Nanobody design against a Parasutterella cupin domain-containing protein

The target, a cupin domain-containing protein from Parasutterella (possibly one domain of it): MSQQIPGMPVHNGIVIFEPGARTFWHIHPASQFFTALRGEGRTGVYGEKARVVKPGDAVICPAGVKHFHGAGPDTQMVQMTVTGDHPEGKRVTWLEEVTDEQYNNIEK

The starting nanobody, numbered sequentially along the chain: DVQLVESGGGLVQPGGSLRLSCAASESIFGIYHMAWYRQGPGEQRELVAVIFSDDDTNYADSVKGRFTISRDNAKNMVYLLMSNLRPEDTAVYYCNRSRSRPWGQGTQVTVSS

Co-folded model of the target and the binder:
Amino acid sequence: MSQQIPGMPVHNGIVIFEPGARTFWHIHPASQFFTALRGEGRTGVYGEKARVVKPGDAVICPAGVKHFHGAGPDTQMVQMTVTGDHPEGKRVTWLEEVTDEQYNNIEK
Amino acid sequence: DVQLVESGGGLVQPGGSLRLSCAASESIFGIYHMAWYRQGPGEQRELVAVIFSDDDTNYADSVKGRFTISRDNAKNMVYLLMSNLRPEDTAVYYCNRSRSRPWGQGTQVTVSS
Repeated sequence: MSQQIPGMPVHNGIVIFEPGARTFWHIHPASQFFTALRGEGRTGVYGEKARVVKPGDAVICPAGVKHFHGAGPDTQMVQMTVTGDHPEGKRVTWLEEVTDEQYNNIEK
Repeated sequence: DVQLVESGGGLVQPGGSLRLSCAASESIFGIYHMAWYRQGPGEQRELVAVIFSDDDTNYADSVKGRFTISRDNAKNMVYLLMSNLRPEDTAVYYCNRSRSRPWGQGTQVTVSS
């Protein structure tokens, strides 16, 4: 689900991740933040250990940074995002799948 | 909760073609990436093809040029067209939203002379 916000160059959305689900590695052409509304999430920057995202946490995904987000292994995760509108002609750059090794390599 | 059901597998000779189908219980394809995975005997599940929510696609190197993923949002269907099949393509094929659990039952593809 995605919505434009009148008078602001951003859009919001709600994404539901089932247990274990995660995006592919990707790069946004505009910055995004997200928060977990329900369940436990997981996020990571390429080359770093993944992080657990608890309900109410906010995560900033700067433009140009290779990252992923998704649910933890045991619960559905409901995430709300706010993403800057893409510059004209720019799209998300979708990259490779996040491996189970990368997904399970979490920072405590 | 969205259910995904795979079908269209079967026995086929090397060099043959087959089209797999994935039916979704809800209209989800405008929001989510959809992917085909496969698992051969004693192997881990591997990504075969993905169609992203913005219609970009990507393929495993082993199937590039032979397999095509597509979708029909009006019918809540995702397809995998497999051409020039090889014995190495023998596996159970799964449709999934990027490793969401639970996995479906899958559909068996067997490539054998």

None of these binders has been made or tested, so all structures and binding effects are predictions.

1. The first mutant, N58K/R99P, is expected to hurt a great deal. In CDR2, K58 gains contact with the target's W94 and L95. In CDR3, however, proline cannot keep R99's salt bridge to target E97, and the neighboring S98 loses its backbone hydrogen bond to target R22. The damage plausibly lies in CDR3, though neither change is tried alone.

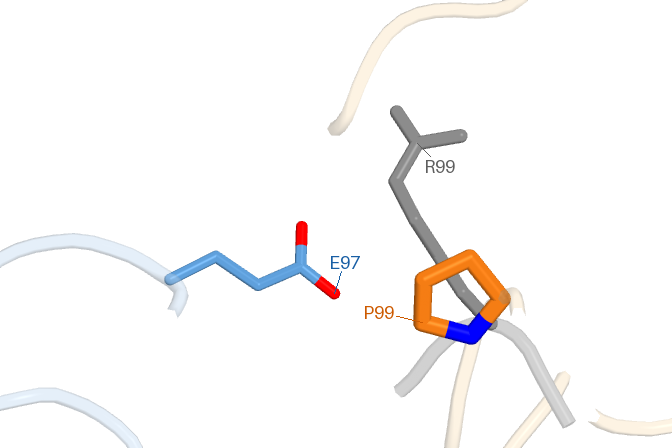
R99P beside target E97, with the old binder laid onto the new pose, the old side chain gray, the new one orange and the target's residues blue. These views use one predicted model apiece and draw its polar contacts as dashes; the text counts only contacts that most of the models share.

2. With F52I/D54Y, the nanobody is far less likely to bind, by the model, which finds no reliable placement for it. These CDR2 changes remove an aromatic ring that rests against the target's F24 and W94, and a carboxylate that pairs with its R91. Either loss could be responsible.

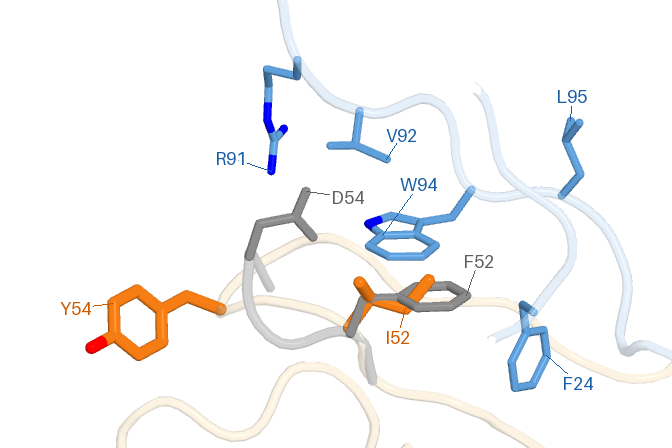
F52I and D54Y near target F24, R91 and W94, laid onto the earlier design's pose.

3. F52K/S100N is predicted to be very harmful, and its position on the target is uncertain. Lysine brings a charge to where F52 meets the target's aromatic F24 and W94, which seems a poor trade. The change at CDR3 position 100, beside target E18, may also contribute.

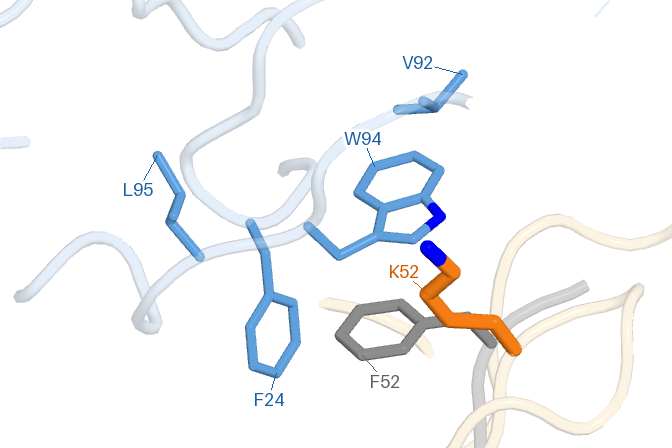
F52K near target F24 and W94, laid onto the earlier design's pose.

4. S100H on its own is expected to hurt. Where serine lay against target E18, histidine hydrogen-bonds to the backbone of target P19 and touches G20. Meanwhile the binder's S98 loses its backbone bond to target R22, suggesting that the larger ring makes its contacts by displacing the loop.

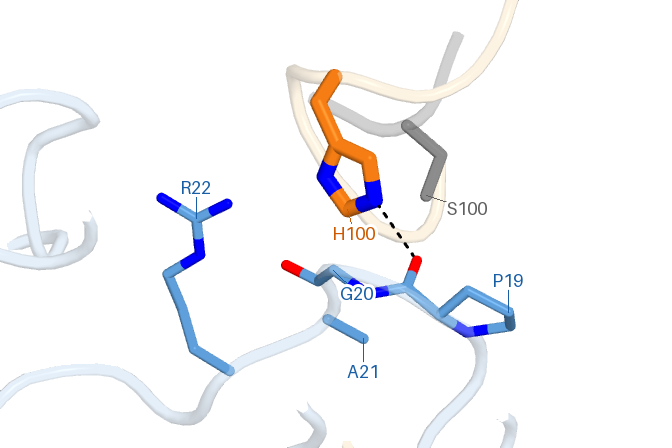
S100H with target P19, G20 and R22, the old binder laid onto the new pose.

5. The model rates D54N as less likely to bind. Asparagine keeps the backbone hydrogen bond to target R91, but gives up the salt bridge to that residue and the hydrogen bond to target W94. The binder's R97 also loses its salt bridge to target E18. Since aspartate and asparagine are nearly the same shape, the negative charge is probably what matters here.

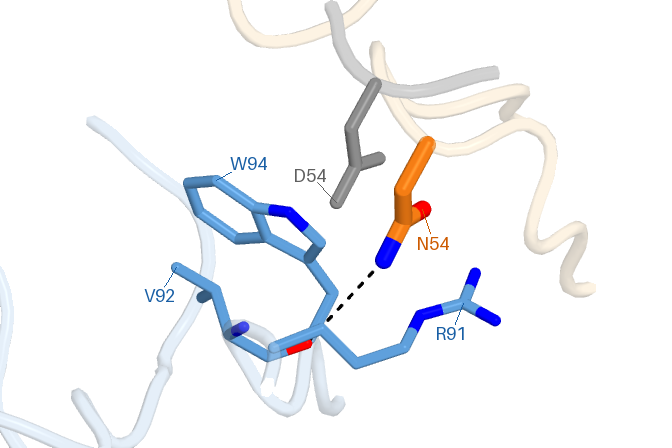
D54N beside target R91, V92 and W94.

6. H33N/S100A is expected to help, and becomes the current lead. In CDR1, position 33 leaves target W94 and just grazes F24, while A100 only brushes the target's E18, P19 and A21. The binder's S98 gains a hydrogen bond to the backbone of target R22 and a contact with F24, although binder D56 loses its salt bridge to target R91. Smaller side chains may let CDR3 settle better, but the credit cannot be divided between them.

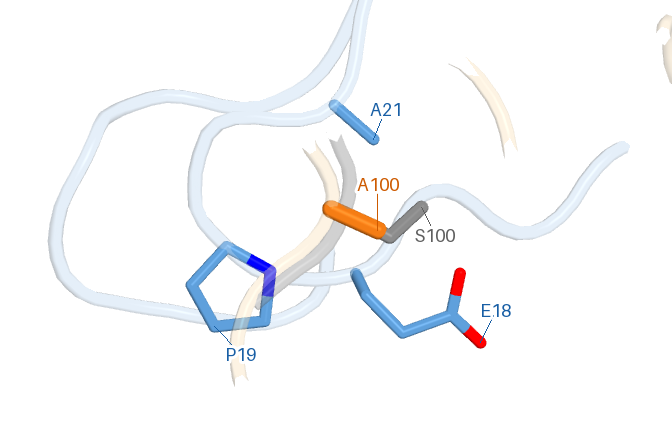
S100A beside target E18, P19 and A21.

7. Two tyrosines in CDR3, R97Y/S98Y, are predicted to be very harmful. Y97 still touches target E18, without a salt bridge. Y98 spreads across the target's R22, T23, F24 and E97, but loses serine's hydrogen bonds to the R22 backbone. The binder's Y32 also loses its bond to target I16. Added surface apparently does not make up for these polar contacts.

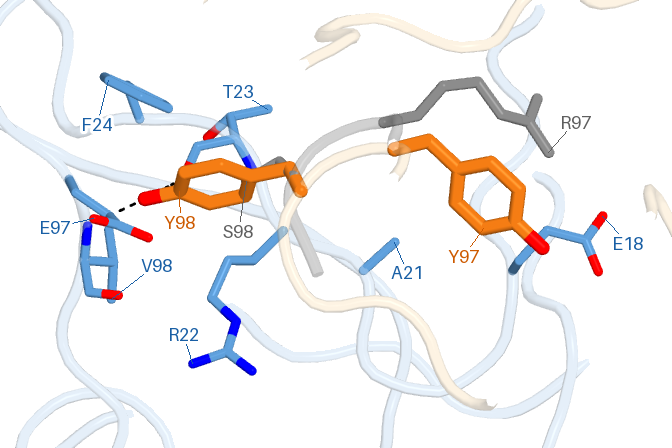
R97Y and S98Y with target E18, R22, T23, F24 and E97.

8. R97E is predicted to be helpful, and joins the current lead. This is surprising, because it turns a salt bridge with target E18 into a close pairing of negative charges. The glutamate does hydrogen-bond to the E18 backbone and reach target A21. In CDR1, F29 now meets target M1, and Y32 exchanges its bond to target I16 for contact with T23 and H69. A better overall seating may outweigh the repulsion.

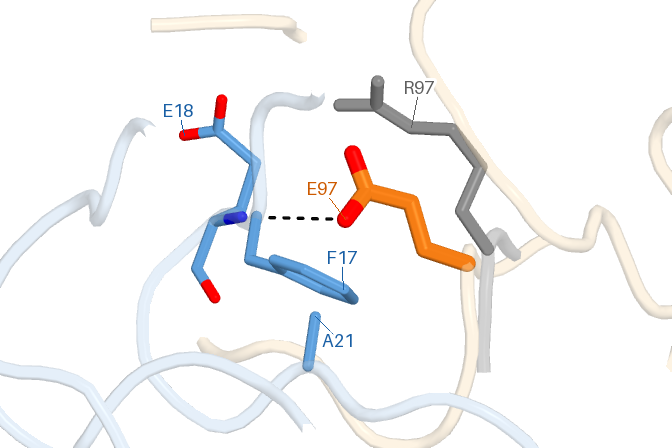
R97E beside target F17, E18 and A21.

9. N33H/R99H is much less likely to bind, by the model, and has no dependable pose. In the current lead, N33 hydrogen-bonds to the backbone of target R22, and R99 forms salt bridges with the target's E97 and D100. Histidine is shorter than arginine and mostly neutral, so it is an unlikely stand-in at 99, though the return to H33 may cost something too.

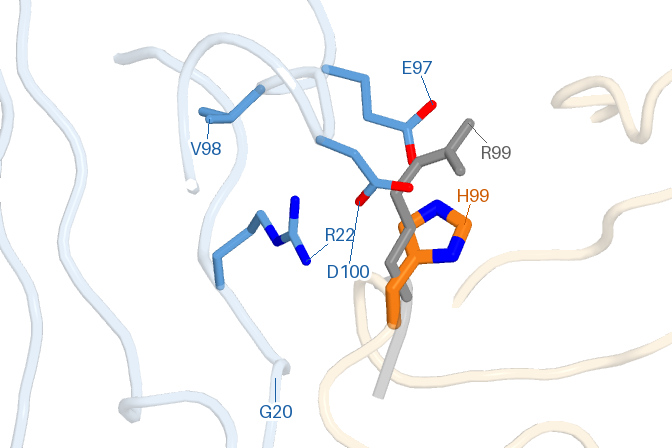
R99H near target R22, E97 and D100, laid onto the earlier design's pose.

10. N33M/R99N is expected to hurt badly, again leaving the placement unresolved. Methionine has no amide to offer the backbone of target R22, and asparagine has no charge for the target's E97 and D100. The two effects cannot be separated.

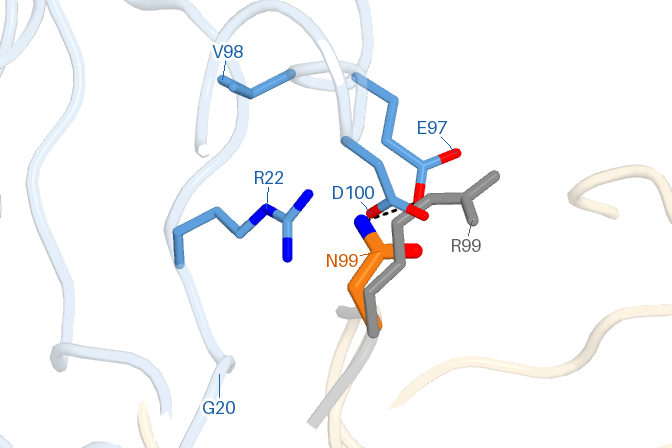
R99N near target R22, E97 and D100.

11. The prediction for E97R/A100V is strongly harmful. The restored arginine hardly reaches target E18 and does not recover its salt bridge. Valine touches target A21 just as alanine did, while the binder's N33 and R99 lose their contacts with target R22. The reversal fits the eighth mutant's preference for glutamate, and valine's branching may add to the cost.

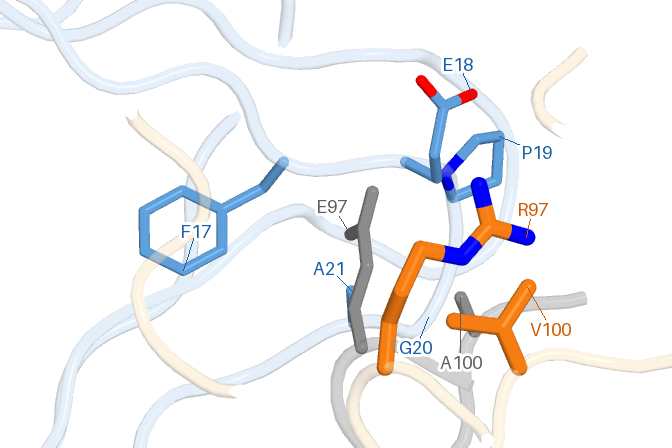
E97R and A100V with target E18, P19, G20 and A21.

12. A100Q alone makes binding far less likely, by the model. Glutamine keeps the contact with target A21, adds G20 and hydrogen-bonds to R22. Yet in CDR1, F29 comes away from target M1 and Y32 from target H69. As with histidine, a larger residue at 100 seems to gain locally while disturbing the fit elsewhere.

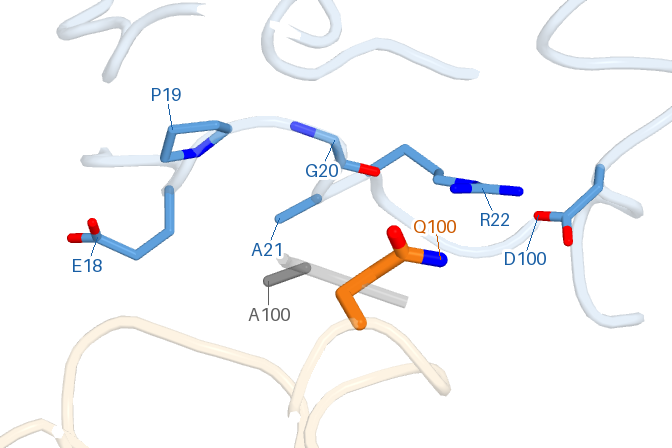
A100Q beside target G20, A21 and R22.

13. The CDR1 pair G30I/N33Y is expected to hurt severely. Glycine's backbone hydrogen bond to target I16 disappears, and isoleucine finds no lasting contact in return. Tyrosine lies against the target's T23 and F24 but lacks asparagine's bond to the R22 backbone. Both changes sacrifice a bond to the target's main chain, which may explain the drop.

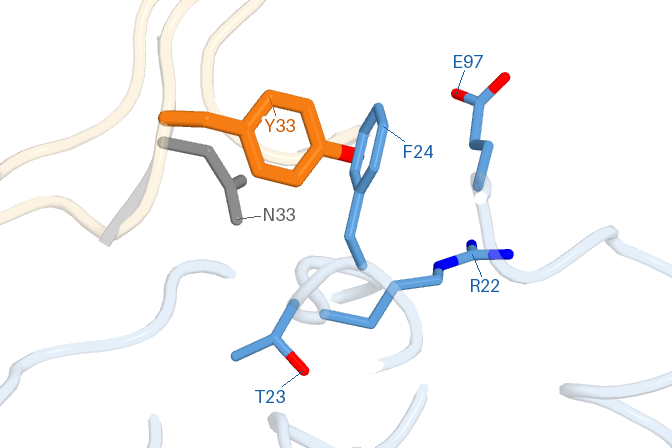
N33Y with target R22, T23 and F24.

14. G30R/R101K is predicted to be helpful, and the current lead takes on both changes. R30 preserves the backbone bond to target I16 and lays its long side chain against I14 and I16. In CDR3, K101 makes the same backbone bond to target P19 as arginine did. The new contact is at position 30, making it the likelier source of the gain, but neither change is isolated.

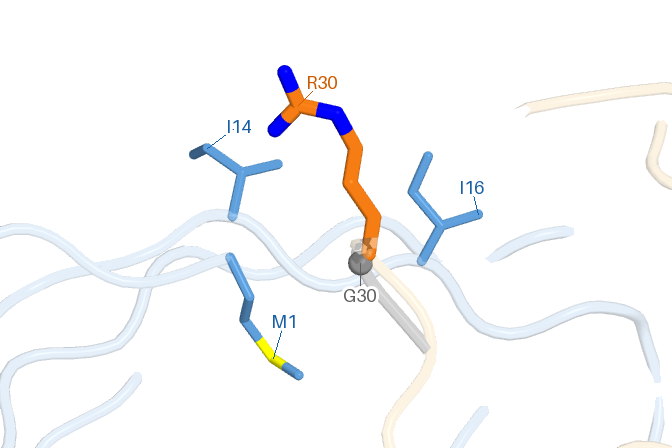
G30R beside target M1, I14 and I16.

15. Y32K is expected to hurt. This CDR1 tyrosine nestles among the target's M1, V15, F17, T23, H69 and W94, and lysine trades all of that for a hydrogen bond to the I16 backbone. The binder's R30 and N33 also lose bonds to the target's main chain. A broad ring appears to suit this largely nonpolar site better than a flexible, charged chain.

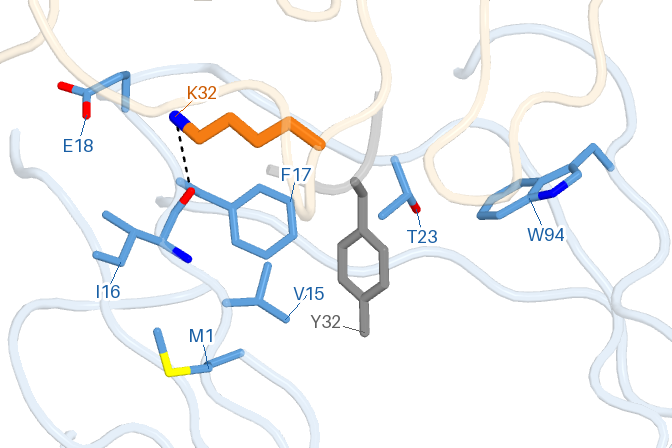
Y32K among target M1, V15, I16, F17, T23 and W94.

16. The single change N33E is predicted to be very harmful, with no convincing complex emerging. In the current lead, N33 hydrogen-bonds to the backbone of both R22 and F24 on the target and rests against F24. Glutamate is longer, charged and unable to donate a side-chain hydrogen bond, any of which could spoil that fit.

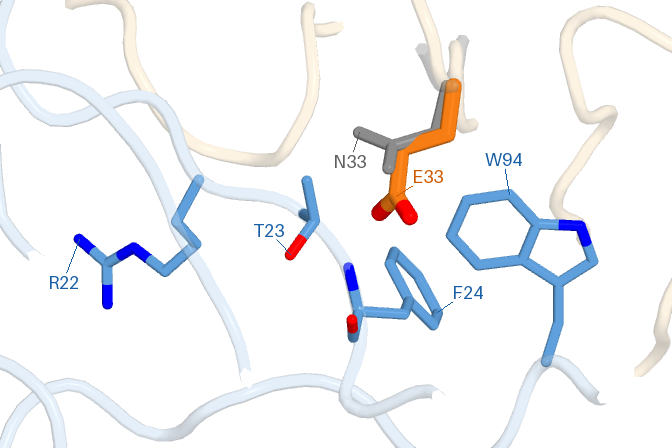
N33E near target R22, T23 and F24, laid onto the earlier design's pose.

17. By the model, F52I/R99Y is far less likely to bind and cannot be placed with confidence. It removes both the ring against the target's F24 and W94 and the positive charge facing its E97 and D100. Every replacement of R99 so far has fared very poorly, although always alongside another change.

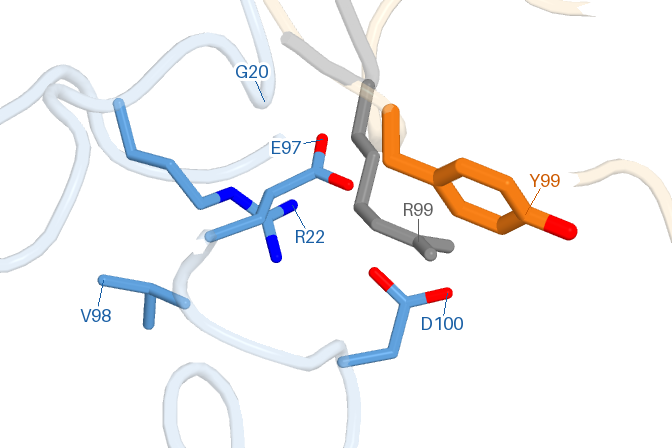
R99Y near target R22, E97 and D100, laid onto the earlier design's pose.

18. F52W/D54F is predicted to be harmful. Tryptophan maintains contact with the target's F24 and W94, and the complex keeps a defined pose, unlike those with isoleucine or lysine at 52. F54 only skims target R91, and binder D56 takes over the salt bridge. Given the D54N result, losing the aspartate could account for the decline, though tryptophan's bulk may play a part.

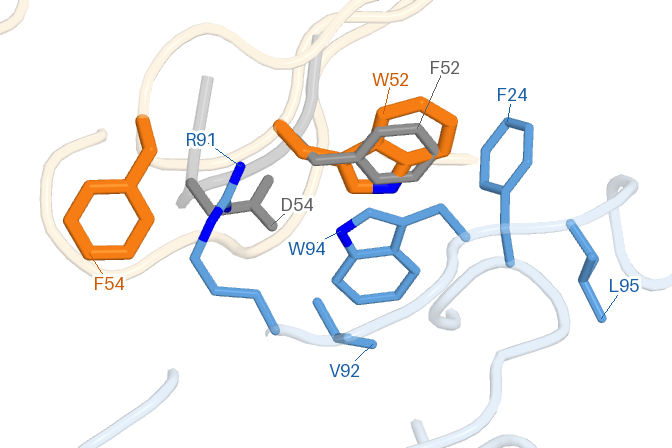
F52W and D54F with target F24, R91 and W94.

19. F29H/S98R is expected to hurt greatly. Histidine loses F29's faint contact with target M1. R98 makes a backbone bond to target R22, but gives up serine's contact with target F24 and its hydrogen bond to target E97, and binder A100 lifts away from target A21. Together with the tyrosine tried earlier, this hints that position 98 has little room, though neither was tried alone.

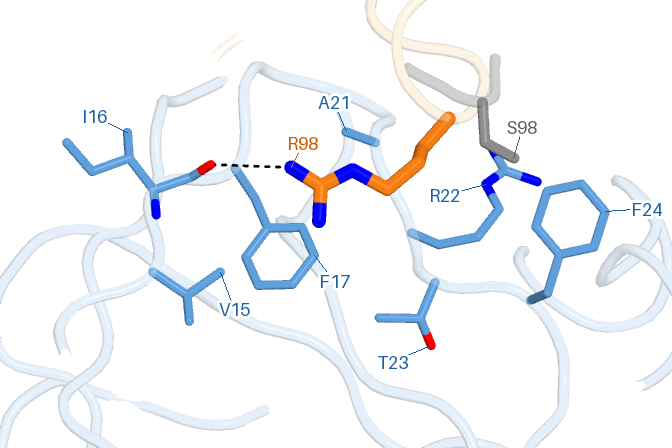
S98R with target A21, R22, T23 and F24.

The best design overall is the fourteenth mutant, carrying G30R/H33N/R97E/S100A/R101K relative to the start. It is far more likely to bind than the starting nanobody, by the model, and its predicted interface is confident.

Its sequence: DVQLVESGGGLVQPGGSLRLSCAASESIFRIYNMAWYRQGPGEQRELVAVIFSDDDTNYADSVKGRFTISRDNAKNMVYLLMSNLRPEDTAVYYCNESRAKPWGQGTQVTVSS

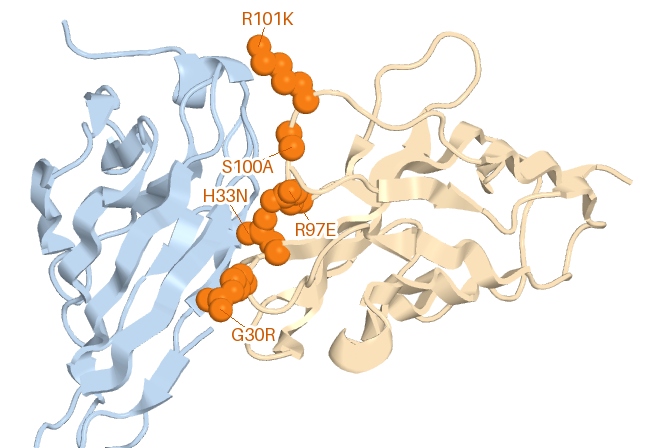
The whole final complex, with the target pale blue, the binder pale orange and the side chains that differ from the start as orange spheres.

The predictions favor a binder that covers the target's aromatic residues and hydrogen-bonds to its exposed backbone. The binder's Y32 fills the site around target F17 and W94, and an aromatic at 52 meets target F24 and W94, with framework L47 and CDR2 V50 also against F24. A small amide at 33 suits the backbone of target R22 and F24. Binder positions 30 and 101 bond through their own backbones to target I16 and P19, and R30 adds side-chain contact.

Charge is favored in specific places: aspartate at binder position 54 for target R91 and, on less direct evidence, arginine at 99 for the target's E97 and D100. At binder position 97, glutamate is preferred to arginine despite the nearby target E18, so charge pairing alone is an incomplete guide.

The predictions argue against lysine at 32, glutamate at 33, loss of the charge at 54, and bulk at 100 and probably 98. Those last two CDR3 positions look best kept small, as alanine and serine, because larger residues that gain contacts there tend to lose others across the interface.